User: The target is a cupin domain-containing protein.

Target sequence: MQRESSDLPLARRVIVGLNDSSASTVIADDRNLPSTRLPNGIVLQELWQQRTIPAEPDDRPEPEWTLGPAAPMQGAVVRILTVPAAKGGEPARPDLHTDPSLHVITMLDGELDFVLQDGDVTLGFGDSIVLRGTMHDLRNLQPRPATFVYTSFPLVEGGLKDH

Starting minibinder: MSLSLMAFRLYFFVRKTKDKEAIEELFEELKELFKEEEDEREDKELFEMIKELFEEAMEFFEKAAEKDEELTDEEVEKLQEMLNEIFFLLKFV

Backbone model:
Amino acid sequence: MQRESSDLPLARRVIVGLNDSSASTVIADDRNLPSTRLPNGIVLQELWQQRTIPAEPDDRPEPEWTLGPAAPMQGAVVRILTVPAAKGGEPARPDLHTDPSLHVITMLDGELDFVLQDGDVTLGFGDSIVLRGTMHDLRNLQPRPATFVYTSFPLVEGGLKDH
Amino acid sequence: MSLSLMAFRLYFFVRKTKDKEAIEELFEELKELFKEEEDEREDKELFEMIKELFEEAMEFFEKAAEKDEELTDEEVEKLQEMLNEIFFLLKFV
Repeated sequence: MQRESSDLPLARRVIVGLNDSSASTVIADDRNLPSTRLPNGIVLQELWQQRTIPAEPDDRPEPEWTLGPAAPMQGAVVRILTVPAAKGGEPARPDLHTDPSLHVITMLDGELDFVLQDGDVTLGFGDSIVLRGTMHDLRNLQPRPATFVYTSFPLVEGGLKDH
Repeated sequence: MSLSLMAFRLYFFVRKTKDKEAIEELFEELKELFKEEEDEREDKELFEMIKELFEEAMEFFEKAAEKDEELTDEEVEKLQEMLNEIFFLLKFV
């Protein structure tokens, strides 16, 4: 089955908490996660922003999460990204870059090419990659969108390569 | 050297050292990279947003550095928060 109007996954997010009797219960059940279309056409959906680690015992979802740094300085973010289908013609040259986050990425749909300094890795449904402050880029070379979830943590001083 | 790699180095360097002259040198190098890339960027609005964030970080550093003391831990943390916004806009992952 093909999505037609937005190329967005219909992600459902269920958040569990306690009711007035201190029993576990659903406190939010969202079928339209907040989403933003980024300038390069990528669509970002926020699943969770964890302000600190260790987590506060009664953290609650923030209804007005704003796009900001890749991860909070003391916490983590979990996001779903959808990379649009490749346009026809020659693919753009890779734009290798890095950032001060550890990214754990798992493919949910479609296929992505992860470009490294020493080659490419192509990932599809169920495959994962871990990036720890290394140079990389990602490209969708397929004529259909690709979707992944990532969890990002801030890196502390001293990434893999001593600078 | 790319903007992201230079900003990455600055991000960790401000935590690693409180040598204000060394930090200033990295800011100047990054400033020159912004000049070199300004005419080559296709998305001028996004690039201008990134440049404004960088300028705010640089102004914050310059103000904090005017005193005869090392940067405080709070000043370093704030500077890292400002630089962290730049990475998100440069690339999203």

Expert: The structures are computed, and every effect on binding described here comes from a calculation on the interface rather than an experiment.

User: The first design puts histidine in place of the binder's Arg9, which has no steady target contact, and proline in place of Phe92, which rests on target Leu38 and Asn40. Does it outperform the starting binder?

Expert: Yes, it is predicted to, and it becomes the working design. Pro92, in the binder's tail, keeps target Leu38 and trades Asn40 for Leu44 and Leu81. Its compact, rigid ring probably suits this hydrophobic patch, though His9, still away from the target, could also contribute.

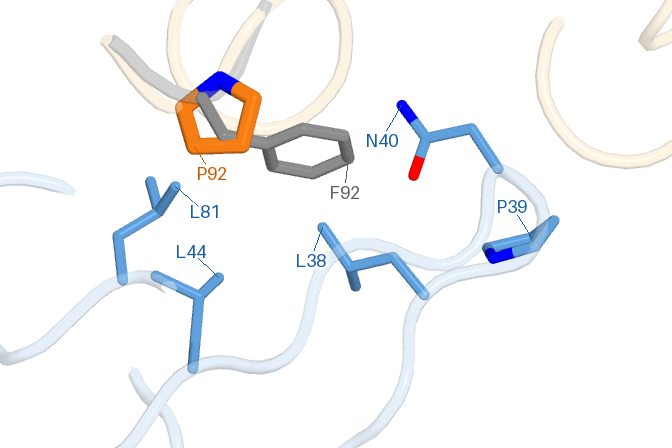
Proline in place of Phe92 near target Leu38, Leu44 and Leu81, with the old side chain gray, the new one orange and target residues blue. The close-ups each come from a single predicted structure, whose polar contacts are dashed; only those that persist from model to model count as bonds in the text.

User: Next come leucine in place of Phe88, which lies against target Leu44, Leu67 and Pro69, and methionine in place of Lys91, which touches target Asp95 and His97 and forms a salt bridge with Asp137. Is binding gained or reduced?

Expert: Greatly reduced, by prediction. The binder finds no reliable placement, so there are no new contacts to explain the loss or assign it to either mutation.

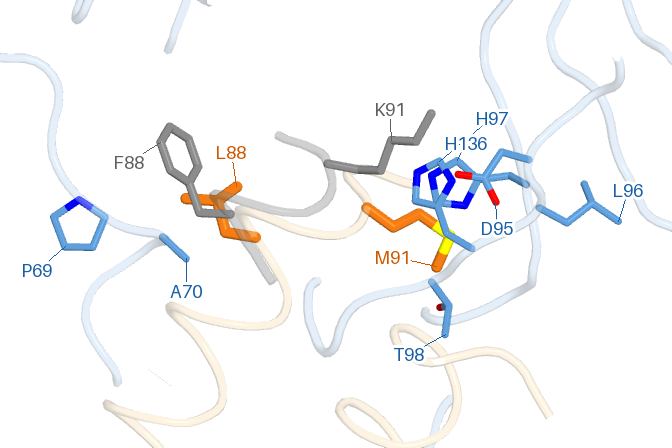
Leu88 and Met91, laid onto the earlier design's pose, near target Pro69, Asp95 and His97.

User: Take glutamate in place of Lys16, which grazes target Glu157, and methionine in place of both Gln80 and Asn84, which touch target Met73 and Ala70 respectively. Determine whether binding rises.

Expert: No, predicted binding falls sharply. Glu16 and Met80 make no lasting contact, and Met84 moves to target Pro100. The binder's first helix also loses Ser4's hydrogen bond and Phe12's contact with target Pro100, so the mutations may disturb how that helix sits.

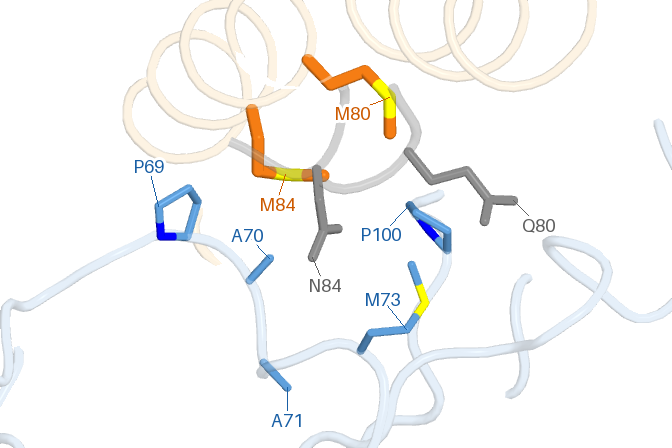
Methionines in place of Gln80 and Asn84 near target Ala70, Met73 and Pro100.

User: Now valine goes in place of Leu5, which touches target Met135, leucine in place of Glu77, which has no steady contact, and tyrosine in place of Phe88, on the target's Leu44, Leu67 and Pro69. Does this outperform the working design?

Expert: No, it is expected to underperform. Val5 keeps target Met135 and Leu77 reaches Met73, but Tyr88 loses Leu67. Its hydroxyl may sit poorly on that nonpolar surface, though any of the three could be responsible.

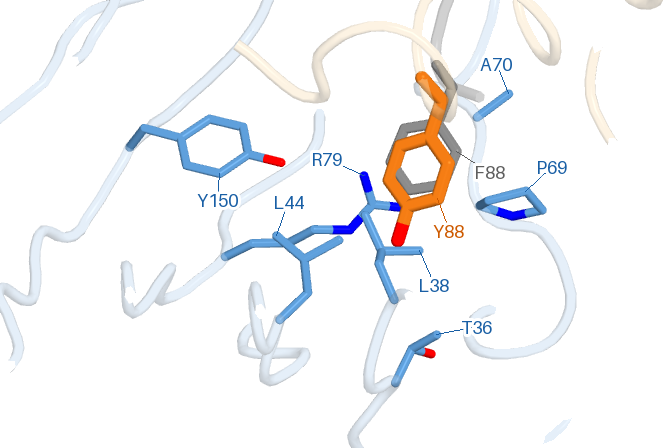
Tyrosine in place of Phe88 near target Leu38, Leu44 and Pro69.

User: Ser4 lies against target His97 and hydrogen-bonds to the Thr98 backbone, while the binder's Glu85 rests on target Pro69. Is binding gained or reduced with glycine in place of Ser4, isoleucine in place of the non-contacting Glu77, and asparagine in place of Glu85?

Expert: Reduced, in the prediction. Gly4 loses both interactions, and Asn85 only skims target Leu67 through Pro69. Ile77 reaches target Met73, but that apparently cannot make up for the missing serine hydroxyl and looser packing.

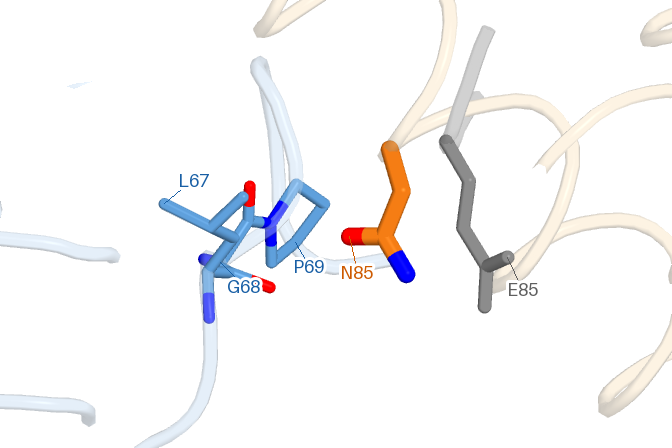
Asparagine in place of Glu85 beside target Leu67, Gly68 and Pro69.

User: Consider threonine in place of Phe87, which covers target Asp99 and Pro100, with valine in place of Lys91, the salt-bridge partner of target Asp137. Does binding rise?

Expert: No, computed binding falls. Thr87 loses contact, Val91 keeps only target His97, and the binder shifts, weakening the first helix's packing. Threonine is probably too short and polar to cover target Pro100, and branched valine may constrain the tail.

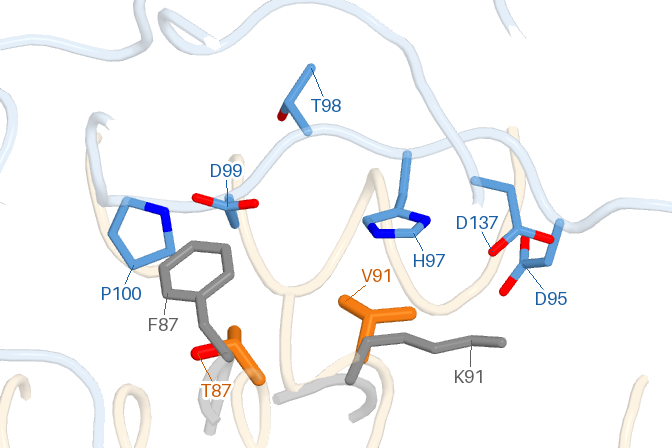
Thr87 and Val91 near target His97, Asp99, Pro100 and Asp137.

User: What about arginine in place of Glu77, which stays off the target, and lysine in place of Glu85, which touches target Pro69? Does that beat the working design?

Expert: No, it is predicted to do far worse. Neither new residue holds a contact, and the binder's Ser4, Phe8 and Phe12 each lose an interaction. Reversing two charges on the fourth helix may alter how the binder settles, but the contacts do not show why.

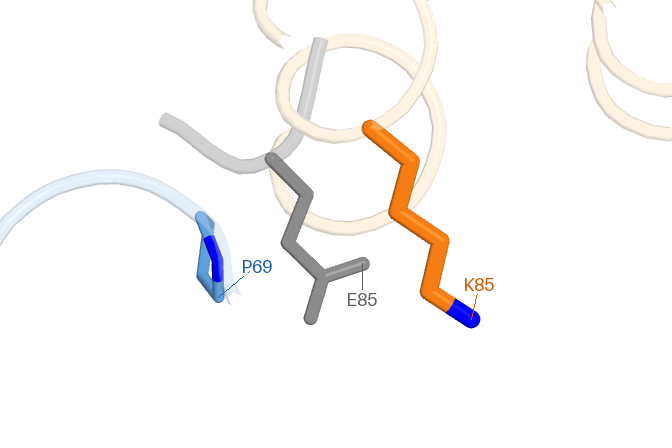
Lysine in place of Glu85 near target Pro69.

User: Another design has arginine in place of Leu5, next to target Met135, and glutamine in place of the non-contacting Glu77. Is binding gained or reduced?

Expert: Neither; the prediction is about unchanged, and the working design stays. Arg5 still lies against target Met135, probably through the nonpolar stem of its side chain, and Gln77 just brushes target Gln74.

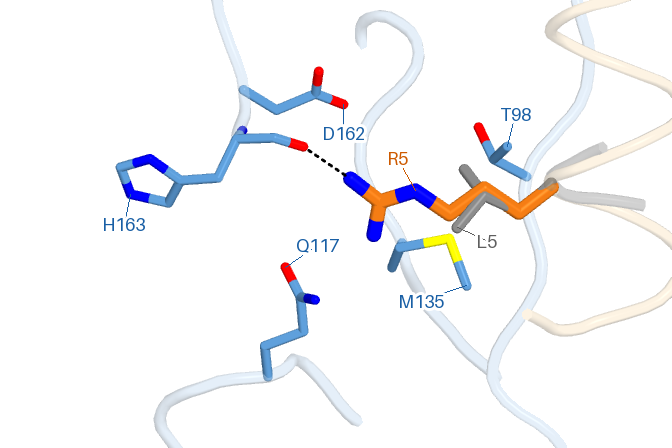
Arginine in place of Leu5 near target Thr98, Gln117 and Met135.

User: Phe12 spans target Pro100 and Leu155 through Gly158. The binder's terminal Val93 sits among target His103, Ile105, Phe148 and Tyr150, with a backbone hydrogen bond to His97. Determine whether binding rises with leucine in place of each.

Expert: No, it falls in the prediction. Leu93 keeps those contacts and adds a backbone hydrogen bond to target His136, but Leu12 retains only Glu157, and the binder's Ser4 loses its hydrogen bond. Losing the broad aromatic ring at position 12 seems the likelier cause.

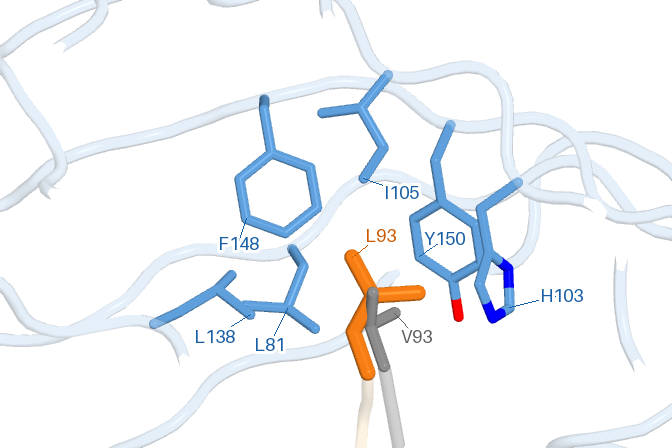
Leucine in place of Val93 among target His103, Ile105, Phe148 and Tyr150.

User: Suppose tryptophan goes in place of Ser4, bonded to the target's Thr98 backbone, and methionine in place of Tyr11, which touches target Met73 and Pro100. Does this outperform the working design?

Expert: No, it is predicted to underperform by a wide margin, with no dependable bound arrangement. Tryptophan may be too bulky for the serine's place, but removing the ring at position 11 could matter too.

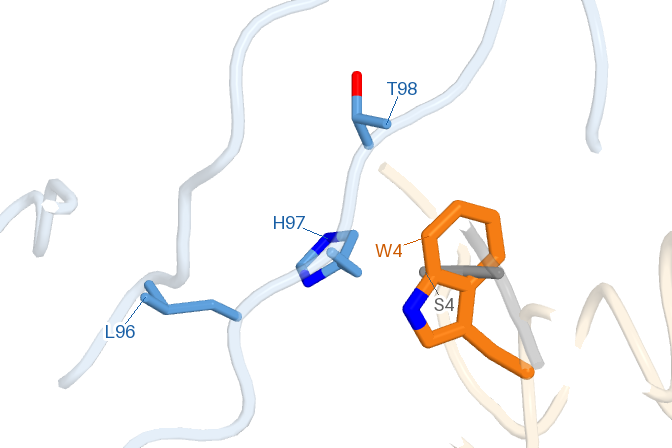
Tryptophan in place of Ser4 near target Leu96, His97 and Thr98.

User: Is binding gained or reduced with leucine in place of Ser4, beside target His97 and Thr98, and histidine in place of Phe8, which lies across target Thr98, Asp99, Pro100 and Gly158?

Expert: Predicted binding is reduced. His8 keeps those contacts and adds a hydrogen bond to the target's Gly158 backbone. Leu4 touches target His97 but cannot bond to Thr98. That missing bond, or the more polar ring at position 8, may explain the loss.

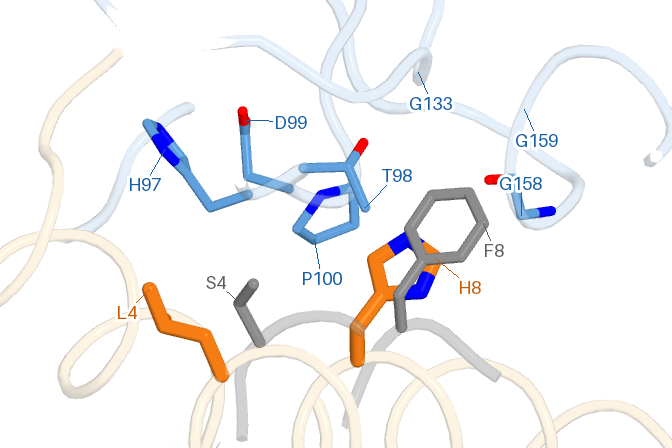
Leu4 and His8 near target His97, Thr98, Pro100 and Gly158.

User: Here leucine goes in place of Phe87, on target Asp99 and Pro100, and glycine in place of Lys91, which touches target Asp95 and His97 and pairs with Asp137. Does binding rise?

Expert: Yes, it is predicted to rise, and both mutations enter the working design. Leu87 keeps target Pro100, while Gly91 gives up the salt bridge and only grazes His97. The binder's Phe88 gains target Ala70, and Val93 gains a backbone hydrogen bond to target His136. Glycine's flexibility may let the tail settle better.

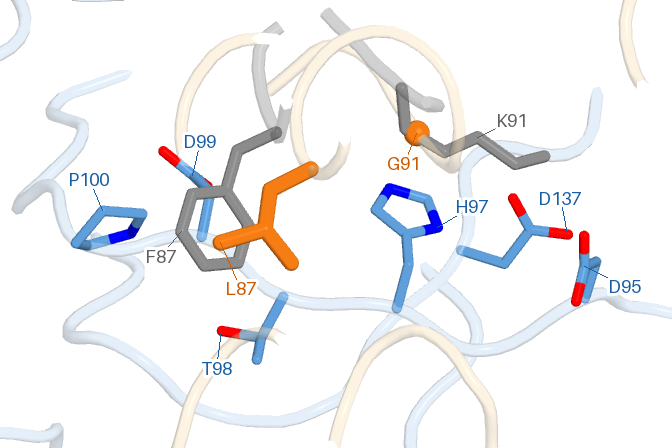
Leu87 and Gly91 near target His97, Asp99, Pro100 and Asp137.

User: Take aspartate in place of Glu81, which touches target Met73, and alanine in place of Gly91, which skims target His97. Does this outperform the new working design?

Expert: No, it is expected to do far worse. The shorter Asp81 loses target Met73, and although Ala91 rests on His97, the binder's Ser4 loses its hydrogen bond. Even a methyl group at position 91 may restrict the tail, but the two mutations cannot be separated.

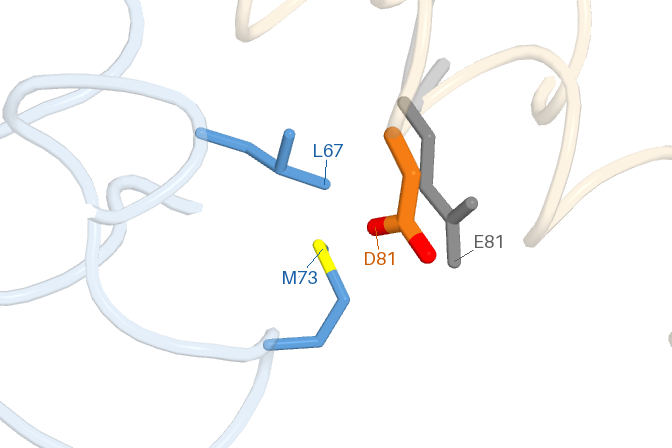
Aspartate in place of Glu81 near target Leu67 and Met73.

User: Now asparagine goes in place of Ser2, which grazes target Leu96 and Met135, glutamine in place of Leu5, also by Met135, and glycine in place of Phe88, which covers target Leu38, Leu44, Pro69 and Ala70. Is binding gained or reduced?

Expert: Gained, by prediction, and all three join the working design. Asn2 hydrogen-bonds to the target's Leu96 backbone, Gln5 keeps Met135, and Gly88 hardly touches Pro69 and Ala70. Val93 loses its bond to target His97, but the binder's Asp43, Asn84 and Leu89 gain interactions with target Asn40, Met73 and Pro69 respectively. Removing the ring may let the binder reseat, though Asn2's bond could matter as much.

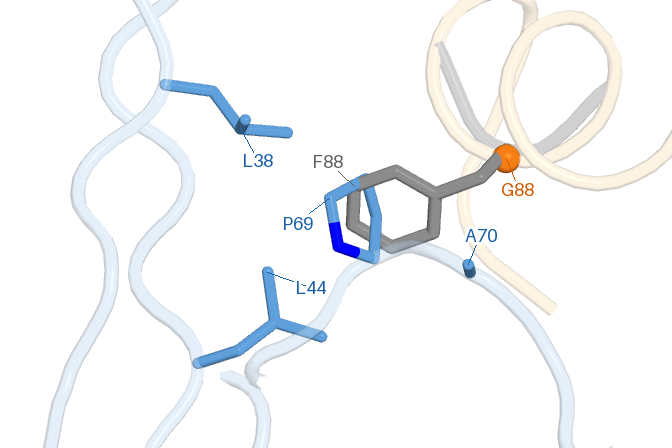
Glycine in place of Phe88 near target Leu38, Leu44, Pro69 and Ala70.

User: Determine whether binding rises with isoleucine in place of Tyr11, which touches target Pro100, and leucine in place of Phe12, which covers target Pro100 and Leu155 through Gly158.

Expert: No, modelled binding falls. Ile11 loses contact, and Leu12 keeps only target Glu157 and Gly158. Both leave target Pro100, suggesting that aromatic rings reach and cover this proline better than branched side chains do.

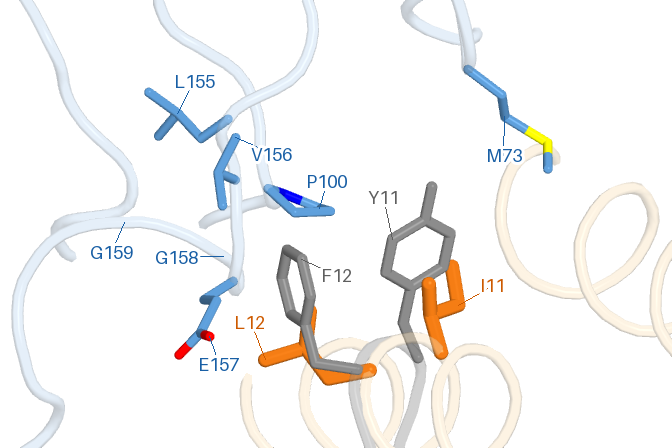
Ile11 and Leu12 near target Pro100 and Leu155 through Gly159.

User: Try lysine in place of His9 and arginine in place of Lys16, neither now in steady contact, plus tyrosine in place of Leu89, on target Pro69. Does that outperform the working design?

Expert: No, they are predicted to perform alike, so the working design stands. Lys9 and Arg16 stay off the target. Tyr89 keeps target Pro69 and adds Leu38, so there seems to be room for a ring, with no evident benefit.

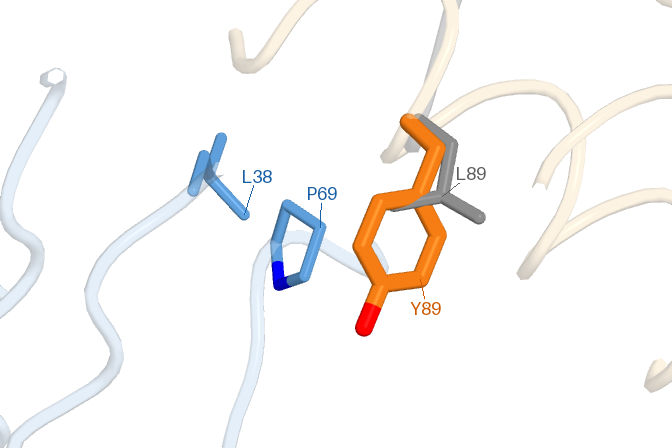
Tyrosine in place of Leu89 near target Leu38 and Pro69.

User: Next are phenylalanine in place of Tyr11, on target Pro100, lysine in place of the non-contacting Arg15, and threonine in place of Val93, among target His103, Ile105, Leu138, Phe148 and Tyr150. Is binding gained or reduced?

Expert: Neither; expected binding is about the same, and nothing is carried forward. Phe11 touches target Met73 and Pro100, and Lys15 stays clear. Thr93 keeps its backbone bonds but packs against only target His103 and Tyr150. Its added hydrogen bond to target His136 may offset the lost hydrophobic contact.

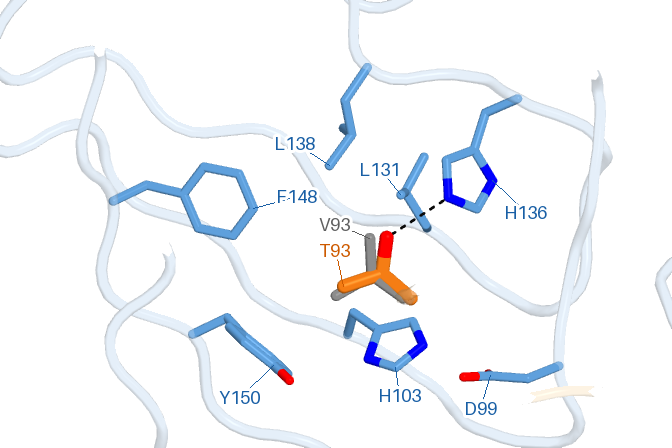
Threonine in place of Val93 near target His103, His136, Phe148 and Tyr150.

User: Does binding rise with asparagine in place of Arg15, which has no steady contact, and phenylalanine in place of Leu87, which rests on target Pro100?

Expert: No, it stays about flat in the prediction, and the working design is kept. Asn15 remains off the target. Phe87 adds target Asp99, while the tail loses backbone bonds to target His97 and His103. Either hydrophobic residue seems to serve at position 87, which suggests that Gly91 drove the earlier gain.

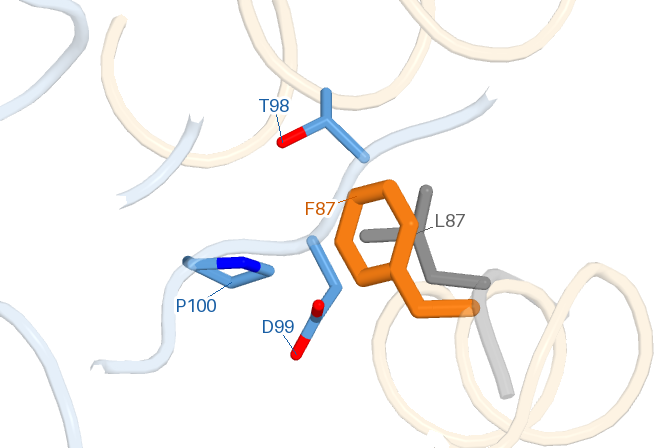
Phenylalanine in place of Leu87 near target Thr98, Asp99 and Pro100.

User: Which design is best overall, and what does this target want?

Expert: The best carries Asn2, Gln5, His9, Leu87, Gly88, Gly91 and Pro92. It is predicted to bind far better than the starting binder, with a confidently modelled interface.

Its sequence: MNLSQMAFHLYFFVRKTKDKEAIEELFEELKELFKEEEDEREDKELFEMIKELFEEAMEFFEKAAEKDEELTDEEVEKLQEMLNEILGLLGPV

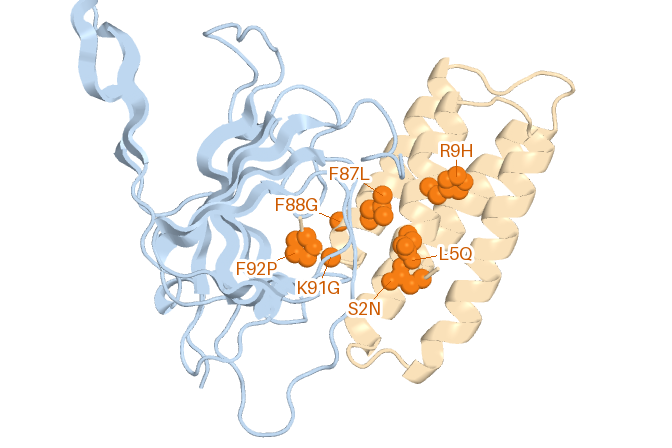
The final complex, with the target pale blue, the binder pale orange and side chains that differ from the start as orange spheres.

On the binder's first helix, the predictions favor a small hydrogen-bonding serine at position 4 for the target's Thr98 backbone, and aromatic rings at 8, 11 and 12 around target Pro100. Just before the helix, Asn2 adds a backbone partner in target Leu96, while position 5 accepts long polar side chains against target Met135.

At the other end, they favor a hydrophobic residue at 87 on target Pro100, glycines at 88 and 91, and proline at 92 against target Ile42 and Leu81. Valine or threonine at 93 fits the pocket by target His103 and Tyr150, with backbone bonds to His103 and His136.

The predictions argue against replacing Ser4, removing the rings at 11 and 12, putting threonine at 87, or altering Glu81, Asn84 and Glu85 beside the target's loop from Pro69 to Met73. Because the mutations come in groups, these preferences are inferences about single positions.